A leucine at the end of a helix stands out in this site on a putative endonuclease from Thorsellia anophelis: loops from both chains of the starting antibody Fv meet around it. Nearby lie a largely hydrophobic strand, another helix and loops bearing glutamates.

Target sequence: MIIINDSTSNPITNTDWCLYMIEDRYESIYTGITNNLTKRFLAHQKGKGAKALRGKSPLRIVYVLTELTHKKAAQLEYKIKQLPRAQKLKIILGEFNPLELI

Starting design: VH: EVQLVESGGGLVQPGGSLRLSCAASGFTFKFYIMHWVRQAPGKGLEWVAKIFNAVGTTYYADSVKGRFTISADTSKNTAYLQMNSLRAEDTAVYYCSRTEIKASLHGMAYWGQGTLVTVSS VL: DIQMTQSPSSLSASVGDRVTITCRASQDTPISVAWYQQKPGKAPKLLIYSTTNLQSGVPSRFSGSRSGTDFTLTISSLQPEDFATYYCQQDLLWLPGTFGQGTKVEIK

Predicted starting complex, target first:
């Protein structure tokens, strides 16, 4: 059984954001950020999320970095989206720490 | 300090059921991947299952698919392994473990003490 | 699923020896590998994560590397406390966390 509701965010630090990467059926890598990964990923899977992912199921999460502020998550998203696939793969494999980009 | 404490092991007959618990403390439970790993007496490590609570994704070894269910209760910081239709080959020490860093870094840096499951008539 | 075939299954070595243990992945795909040490009656201890990264508190004589589908743990100068069993593990987020069969390092 999976417990999907988590209301334990810390408002003072505001680190309830994550950065994630999704691989679609064409093996393209989508990068996104959210403060509710469970809800956001479900929306992507149902075709109610990002237009870039619609019609491209199956989708799978291939990377997650948690405990980010919104600002840091947005900075990382901007930097990571500009990287070539080979560098995104190094991040996914744990060979490069993406926090070093900001 | 990160701590993981397994419980719920014991002696059970073939075909029986057990539920293992892994009580966690010292970290924000939902942000990590939790694993169950087992080791039969005198044998190597065998990965059993993992769960990423934030996404709700679970994965299982082929040897336990359909019989075992991993779950978690984030309000109690506890992971579970429900083991049904137990067989003699499920006899092992069961460890729970946690990844080194949140979510996507690889490697299990923290391990519990293990709990013994014996499946015997 | 990706299988990890670990070799050798055992080896005998002396203090000071250079020891090399190899795991081969069954598929030529990008994966991440962790290495563990285990002593009798104890839980495994993480040595190397993400193929090459030394875990905090682990001596620098341990190193990890990759060449194609072959992943290697090296102990540059074996110490008395290094006699143990070593395991490799593939562990990507979306894949089962498969272990190699283990390598027992024994005193010669």
């Amino acid at each position: 059984m999976i417990i999907i509701n988590d209301s334990t965010s810390n408002p003072i630090t505001n680190t309830d954001w994550c950065l994630y990467m999704i691989e679609d059926r064409y093996e393209s890598i989508y990068t996104g950020i959210t403060n509710n990964l469970t809800k956001r990923f479900l929306a992507h899977q149902k075709g109610k999320g990002a237009k870039a992912l619609r019609g491209k199921s199956p989708l799978r999460i291939v990377y997650v970095l948690t405990e980010l502020t919104h600002k840091k998550a947005a900075q990382l998203e901007y930097k990571i989206k500009q990287l070539p696939r080979a560098q995104k793969l190094k991040i996914i494999l744990g060979e490069f720490n993406p926090l070093e980009l900001i | 300090e990160v701590q993981l404490v397994e419980s719920g092991g014991g002696l059970v007959q073939p075909g029986g059921s057990l539920r293992l618990s892994c009580a966690a403390s010292g970290f924000t439970f939902k942000f990590y991947i939790m694993h169950w790993v087992r080791q039969a007496p005198g044998k190597g490590l065998e990965w059993v299952a993992k769960i990423f609570n934030a996404v709700g994704t679970t994965y299982y070894a082929d040897s336990v698919k359909g019989r075992f269910t991993i779950s978690a209760d984030t309000s109690k910081n506890t992971a579970y392994l429900q083991m049904n239709s137990l067989r003699a080959e499920d006899t092992a020490v069961y460890y729970c473990s946690r990844t080194e860093i949140k979510a996507s870094l690889h490697g299990m840096a923290y391990w519990g003490q293990g709990t013994l499951v014996t499946v015997s008539s | 699923d990706i299988q990890m075939t670990q070799s050798p299954s055992s080896l005998s070595a002396s203090v000071g020896d250079r020891v090399t243990i190899t795991c081969r992945a069954s598929q030529d795909t990008p994966i991440s590998v962790a290495w563990y040490q285990q002593k009798p009656g104890k839980a495994p201890k993480l040595l190397i994560y993400s193929t090459t990264n030394l875990q905090s508190g682990v001596p620098s004589r341990f190193s990890g590397s990759r060449s194609g589908t072959d992943f290697t743990l090296t102990i540059s100068s074996l110490q008395p406390e290094d006699f143990a069993t070593y395991y490799c593990q593939q562990d990507l987020l979306w894949l089962p966390g498969t272990f190699g069969q283990g390598t027992k390092v024994e005193i010669k």

Every structure and binding effect described here is a computed prediction, with nothing measured. Numbering is sequential along each chain rather than following an antibody scheme. Each step mutates the baseline, meaning the best design so far.

## Step 1: Light position 93

L to K at light position 93 is predicted to destabilize the complex severely. This CDR-L3 leucine rests against target I61, V62 and Y63. The variant cannot be placed reliably, but a charge is probably unwelcome on so hydrophobic a strand.

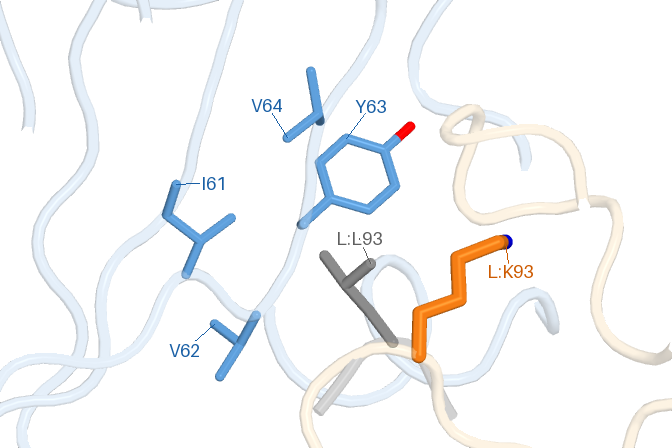
L to K at light position 93 beside target I61, V62, Y63 and V64, with the old side chain gray, the new one orange and target residues blue. These views use one predicted model apiece and draw its polar contacts as dashes; the text follows the consensus of the predictions, so the two can differ.

## Step 2: Heavy position 31, light position 30

F to S at heavy position 31, with P to S at light position 30, is expected to give a much weaker binder. The phenylalanine lies against target T66 and E67, and the proline against target L89 and L93. No dependable binding geometry emerges for the variant. Small polar serines plausibly sacrifice packing, though neither can be blamed alone.

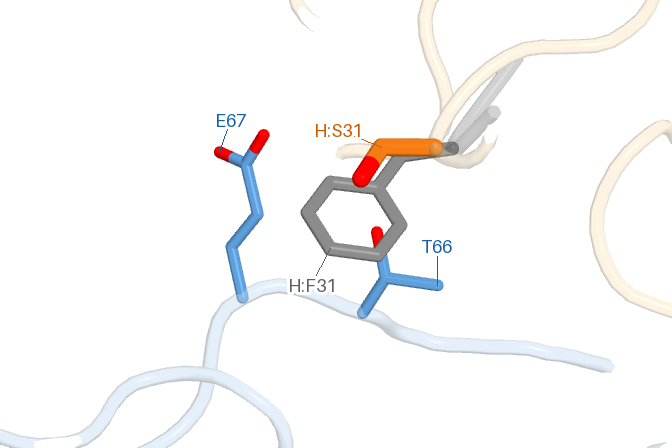
F to S at heavy position 31, with target T66 and E67.

## Step 3: Light position 29

T to K at light position 29 is predicted to be helpful and enters the baseline. Neither residue touches the target consistently from this CDR-L1 position, so the contacts do not explain the gain.

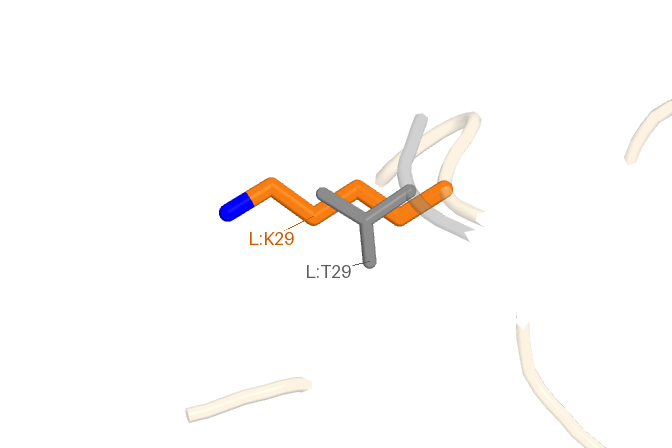
T to K at light position 29, with no target residue near enough to draw.

## Step 4: Light position 32

S to G at light position 32 is predicted to be very harmful. The serine sits against target L93 and hydrogen-bonds to its backbone, whereas glycine makes no lasting contact. Light S50 and N53 gain bonds to the backbone of target L93 and G94, respectively, without making up the loss. The missing hydroxyl, or a floppier loop, may be responsible.

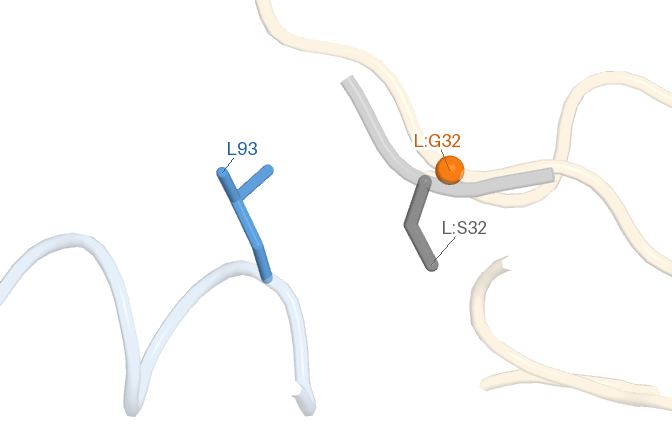
S to G at light position 32, with target L93.

## Step 5: Heavy position 31, light position 32

Combining F to L at heavy position 31 with S to I at light position 32 is predicted to destabilize the complex. Leucine still touches target T66. Isoleucine still touches target L93, but its side chain cannot form the serine's hydrogen bond. Heavy H106 also loses hold of target I92 and L93. Hydrophobic contact alone seems insufficient, although the two effects cannot be separated.

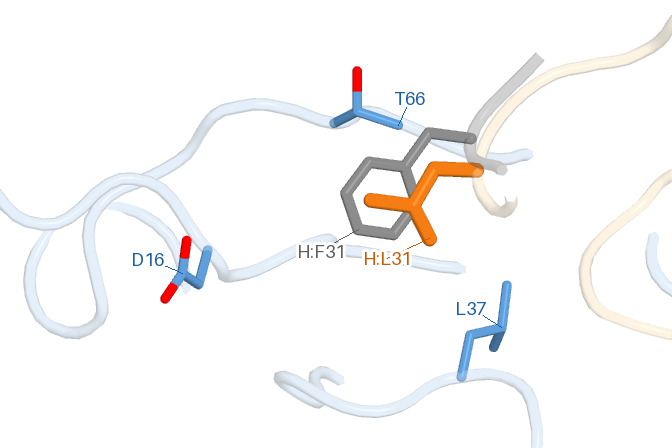
F to L at heavy position 31, with target D16, L37 and T66.

## Step 6: Light positions 31 and 32

With I to T at light position 31 and S to E at light position 32, the design is expected to be a far weaker binder. The isoleucine only grazes target L93, while the serine bonds to its backbone. The variant's placement is uncertain, but glutamate may be too long here, or be repelled by target E95. The threonine could also contribute.

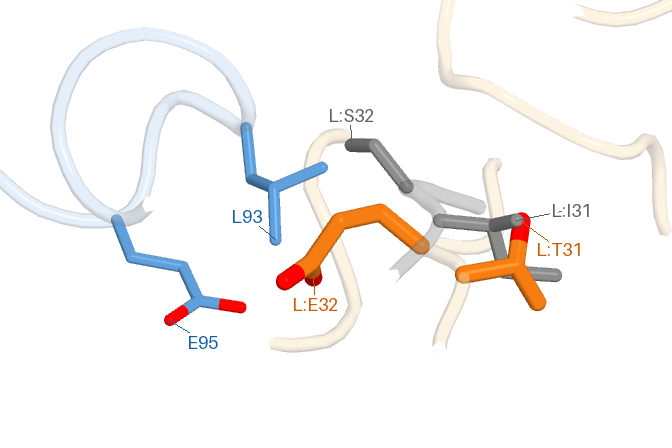
I to T at light position 31 and S to E at light position 32, overlaid on the earlier design's pose, with target L93 and E95.

## Step 7: Heavy position 31

F to Y at heavy position 31 is predicted to stabilize the complex and is carried forward. Where phenylalanine leans on target T66, tyrosine lies against target L37 and hydrogen-bonds to its backbone. Heavy K30 gains a bond to the backbone of target N35, while heavy F29 and A54 meet target E67 and L37, respectively. The added hydroxyl appears to anchor CDR-H1 at the start of the helix.

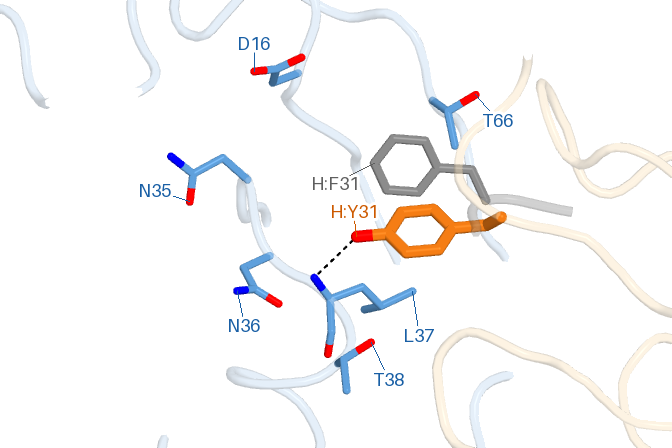
F to Y at heavy position 31, with target D16, N35 to T38, and T66.

## Step 8: Heavy position 31

Y to N at heavy position 31 is predicted to do considerable harm. Asparagine gives up both interactions with target L37 and merely brushes target T66. Heavy F29, K30 and I101 lose contacts too, although heavy V55 gains one with target I61. Asparagine can form hydrogen bonds, but probably lacks the reach for this one.

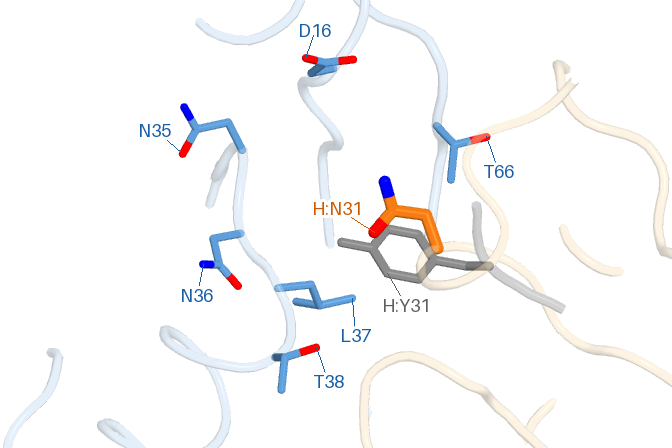
Y to N at heavy position 31, with target D16, N35 to T38, and T66.

## Step 9: Heavy positions 29 and 105

F to Y at heavy position 29, together with L to P at heavy position 105, is expected to make a stronger binder, and both join the baseline. Tyrosine keeps the ring contact with target E67 and adds a hydrogen bond to it. In CDR-H3, proline settles against target L93, where leucine has no persistent contact.

Light framework residue R66 also gains a salt bridge to target E95, while heavy S104 leaves target Y63 and heavy H106 leaves target I92 and L93. The gains apparently outweigh the losses, but either mutation could be responsible.

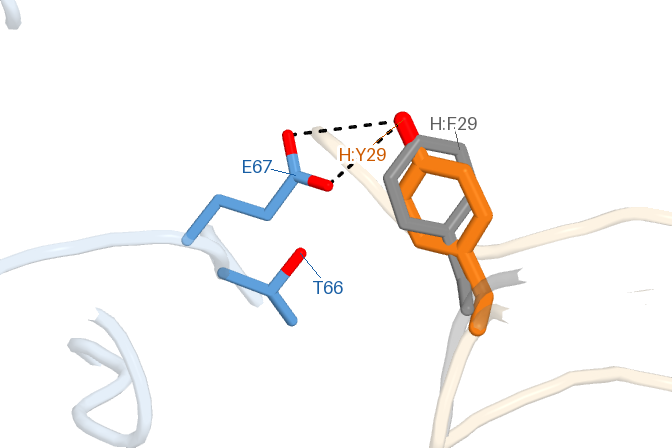
F to Y at heavy position 29, with target T66 and E67.

## Step 10: Light position 93

L to W at light position 93 is predicted to be harmful. Tryptophan trades leucine's packing against target I61 for a bond to that residue's backbone and contact with target Y63 and V64. Meanwhile, light S50 parts from target G94. The bulky ring may make its new contacts at the expense of the light chain's overall fit.

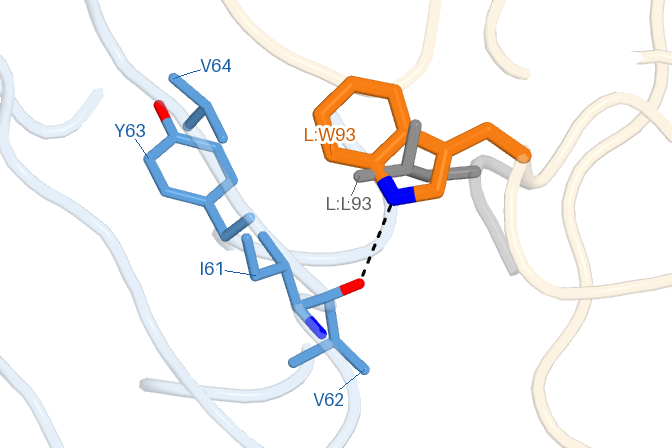
L to W at light position 93, with target I61 to V64.

## Step 11: Heavy positions 104 and 105

Pairing S to N at heavy position 104 with P to I at heavy position 105 is expected to yield a weaker binder. Serine bonds to the backbone of target V64; asparagine also reaches the backbone of target V62 and I92 and touches Y63. Heavy H106 recovers its contacts as well. However, isoleucine loses proline's contact with target L93, and the light R66 salt bridge disappears. Those losses may matter more than the extra hydrogen bonds.

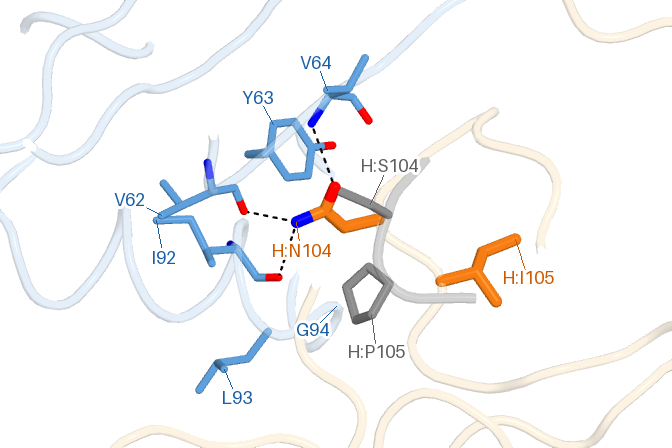
S to N at heavy position 104 and P to I at heavy position 105, with target V62 to V64 and I92 to G94.

## Step 12: Heavy position 52

F to W at heavy position 52 is predicted to destabilize the complex greatly. Either ring reaches target I61 and V64 from CDR-H2. With tryptophan, heavy Y31 gains contact with target T66, but heavy A54, light S50 and light L93 separate from target L37, G94 and I61, respectively. The larger ring probably wedges the surfaces apart.

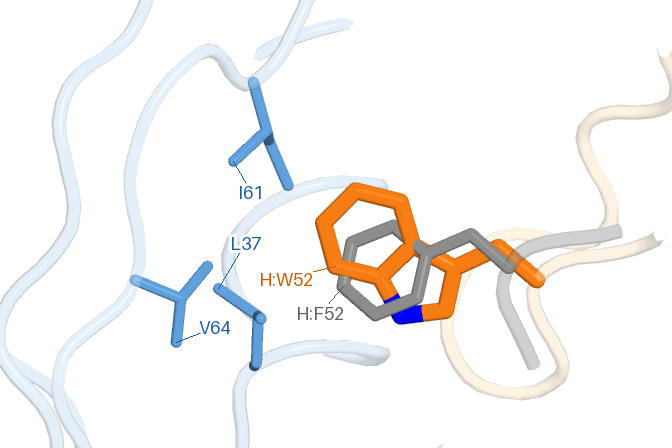
F to W at heavy position 52, with target L37, I61 and V64.

## Step 13: Heavy position 31

After Y to Q at heavy position 31, the design is expected to be a weaker binder. Glutamine rests on target T66 instead of engaging target L37, and heavy K30 loses its bond to target N35. Taken with phenylalanine and asparagine, this suggests that the position benefits from a ring and a polar tip together.

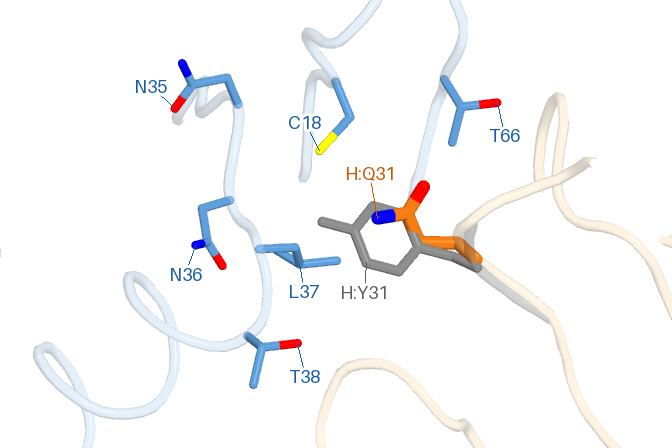
Y to Q at heavy position 31, with target C18, N35 to T38, and T66.

## Step 14: Heavy position 102, light position 92

K to N at heavy position 102, alongside L to A at light position 92, is predicted to be harmful. Asparagine preserves the backbone bonds to target T66 and adds a side-chain bond, but forfeits lysine's salt bridge to target E67. Alanine falls short of target L93, which leucine touches. Either loss could explain the outcome.

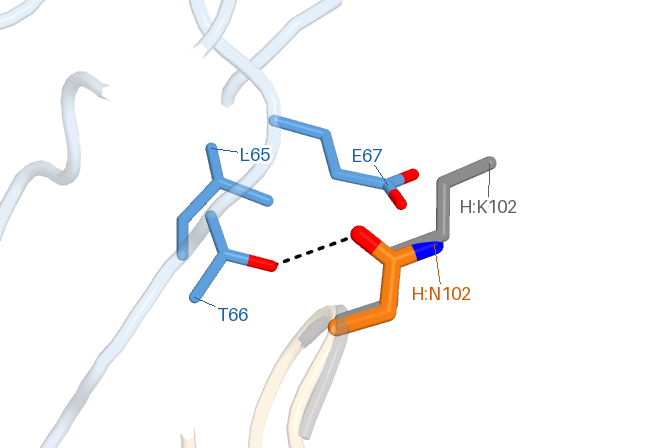
K to N at heavy position 102, with target L65, T66 and E67.

## Step 15: Heavy position 104

S to G at heavy position 104 is predicted to be harmless, with no clear gain, so the baseline keeps serine. The hydroxyl's bond to target V64 disappears, but the bond between the two backbones survives. The main chain seems to do the useful work here.

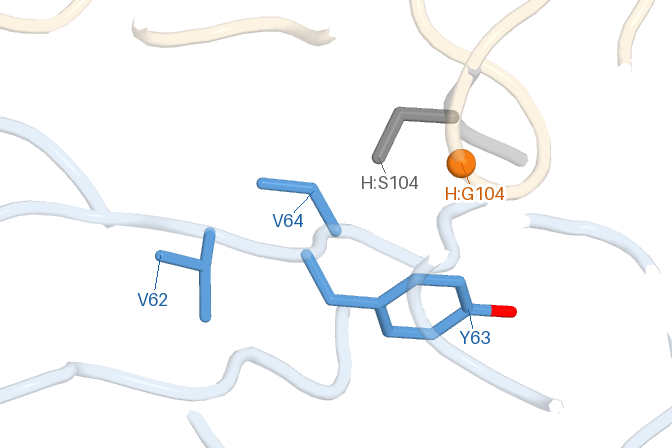
S to G at heavy position 104, with target V62, Y63 and V64.

## The resulting design

The best design is the baseline from step 9, expected to be a much stronger binder than the start, with a confidently modelled interface. It carries T to K at light position 29, F to Y at heavy positions 29 and 31, and L to P at heavy position 105.

Final design: VH: EVQLVESGGGLVQPGGSLRLSCAASGFTYKYYIMHWVRQAPGKGLEWVAKIFNAVGTTYYADSVKGRFTISADTSKNTAYLQMNSLRAEDTAVYYCSRTEIKASPHGMAYWGQGTLVTVSS VL: DIQMTQSPSSLSASVGDRVTITCRASQDKPISVAWYQQKPGKAPKLLIYSTTNLQSGVPSRFSGSRSGTDFTLTISSLQPEDFATYYCQQDLLWLPGTFGQGTKVEIK

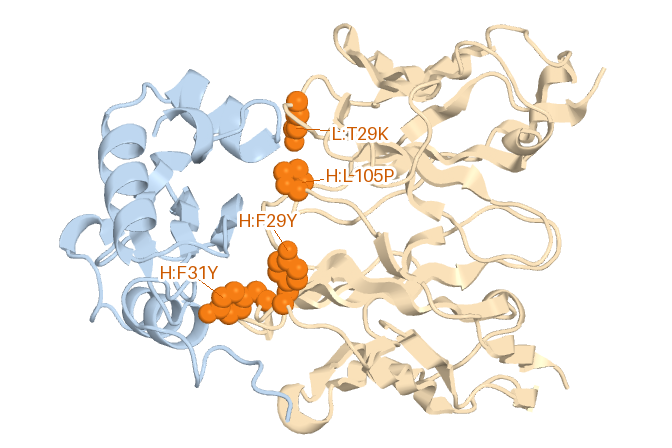
The whole final complex, with the target pale blue, the binder pale orange and side chains that differ from the start as orange spheres.

The predictions favor closely fitted hydrophobic side chains surrounded by hydrogen bonds to the target's backbone. Heavy F52 and light L93 cover the target strand around I61, with light W94 alongside, while CDR-H3 pairs its backbone with target V64 and T66. Tyrosine is preferred at heavy position 31, bonding to target L37, and serine at light position 32, bonding to target L93. Light K29 is favored for no evident structural reason.

Less certainly, since the evidence comes from paired mutations, the predictions favor heavy Y29 and K102 beside target E67, and nonpolar heavy P105, light P30 and light L92 around target L93. They argue against tryptophan at heavy position 52, tryptophan or lysine at light position 93, removing the ring at heavy position 31, and giving up the small hydroxyl side chain at light position 32.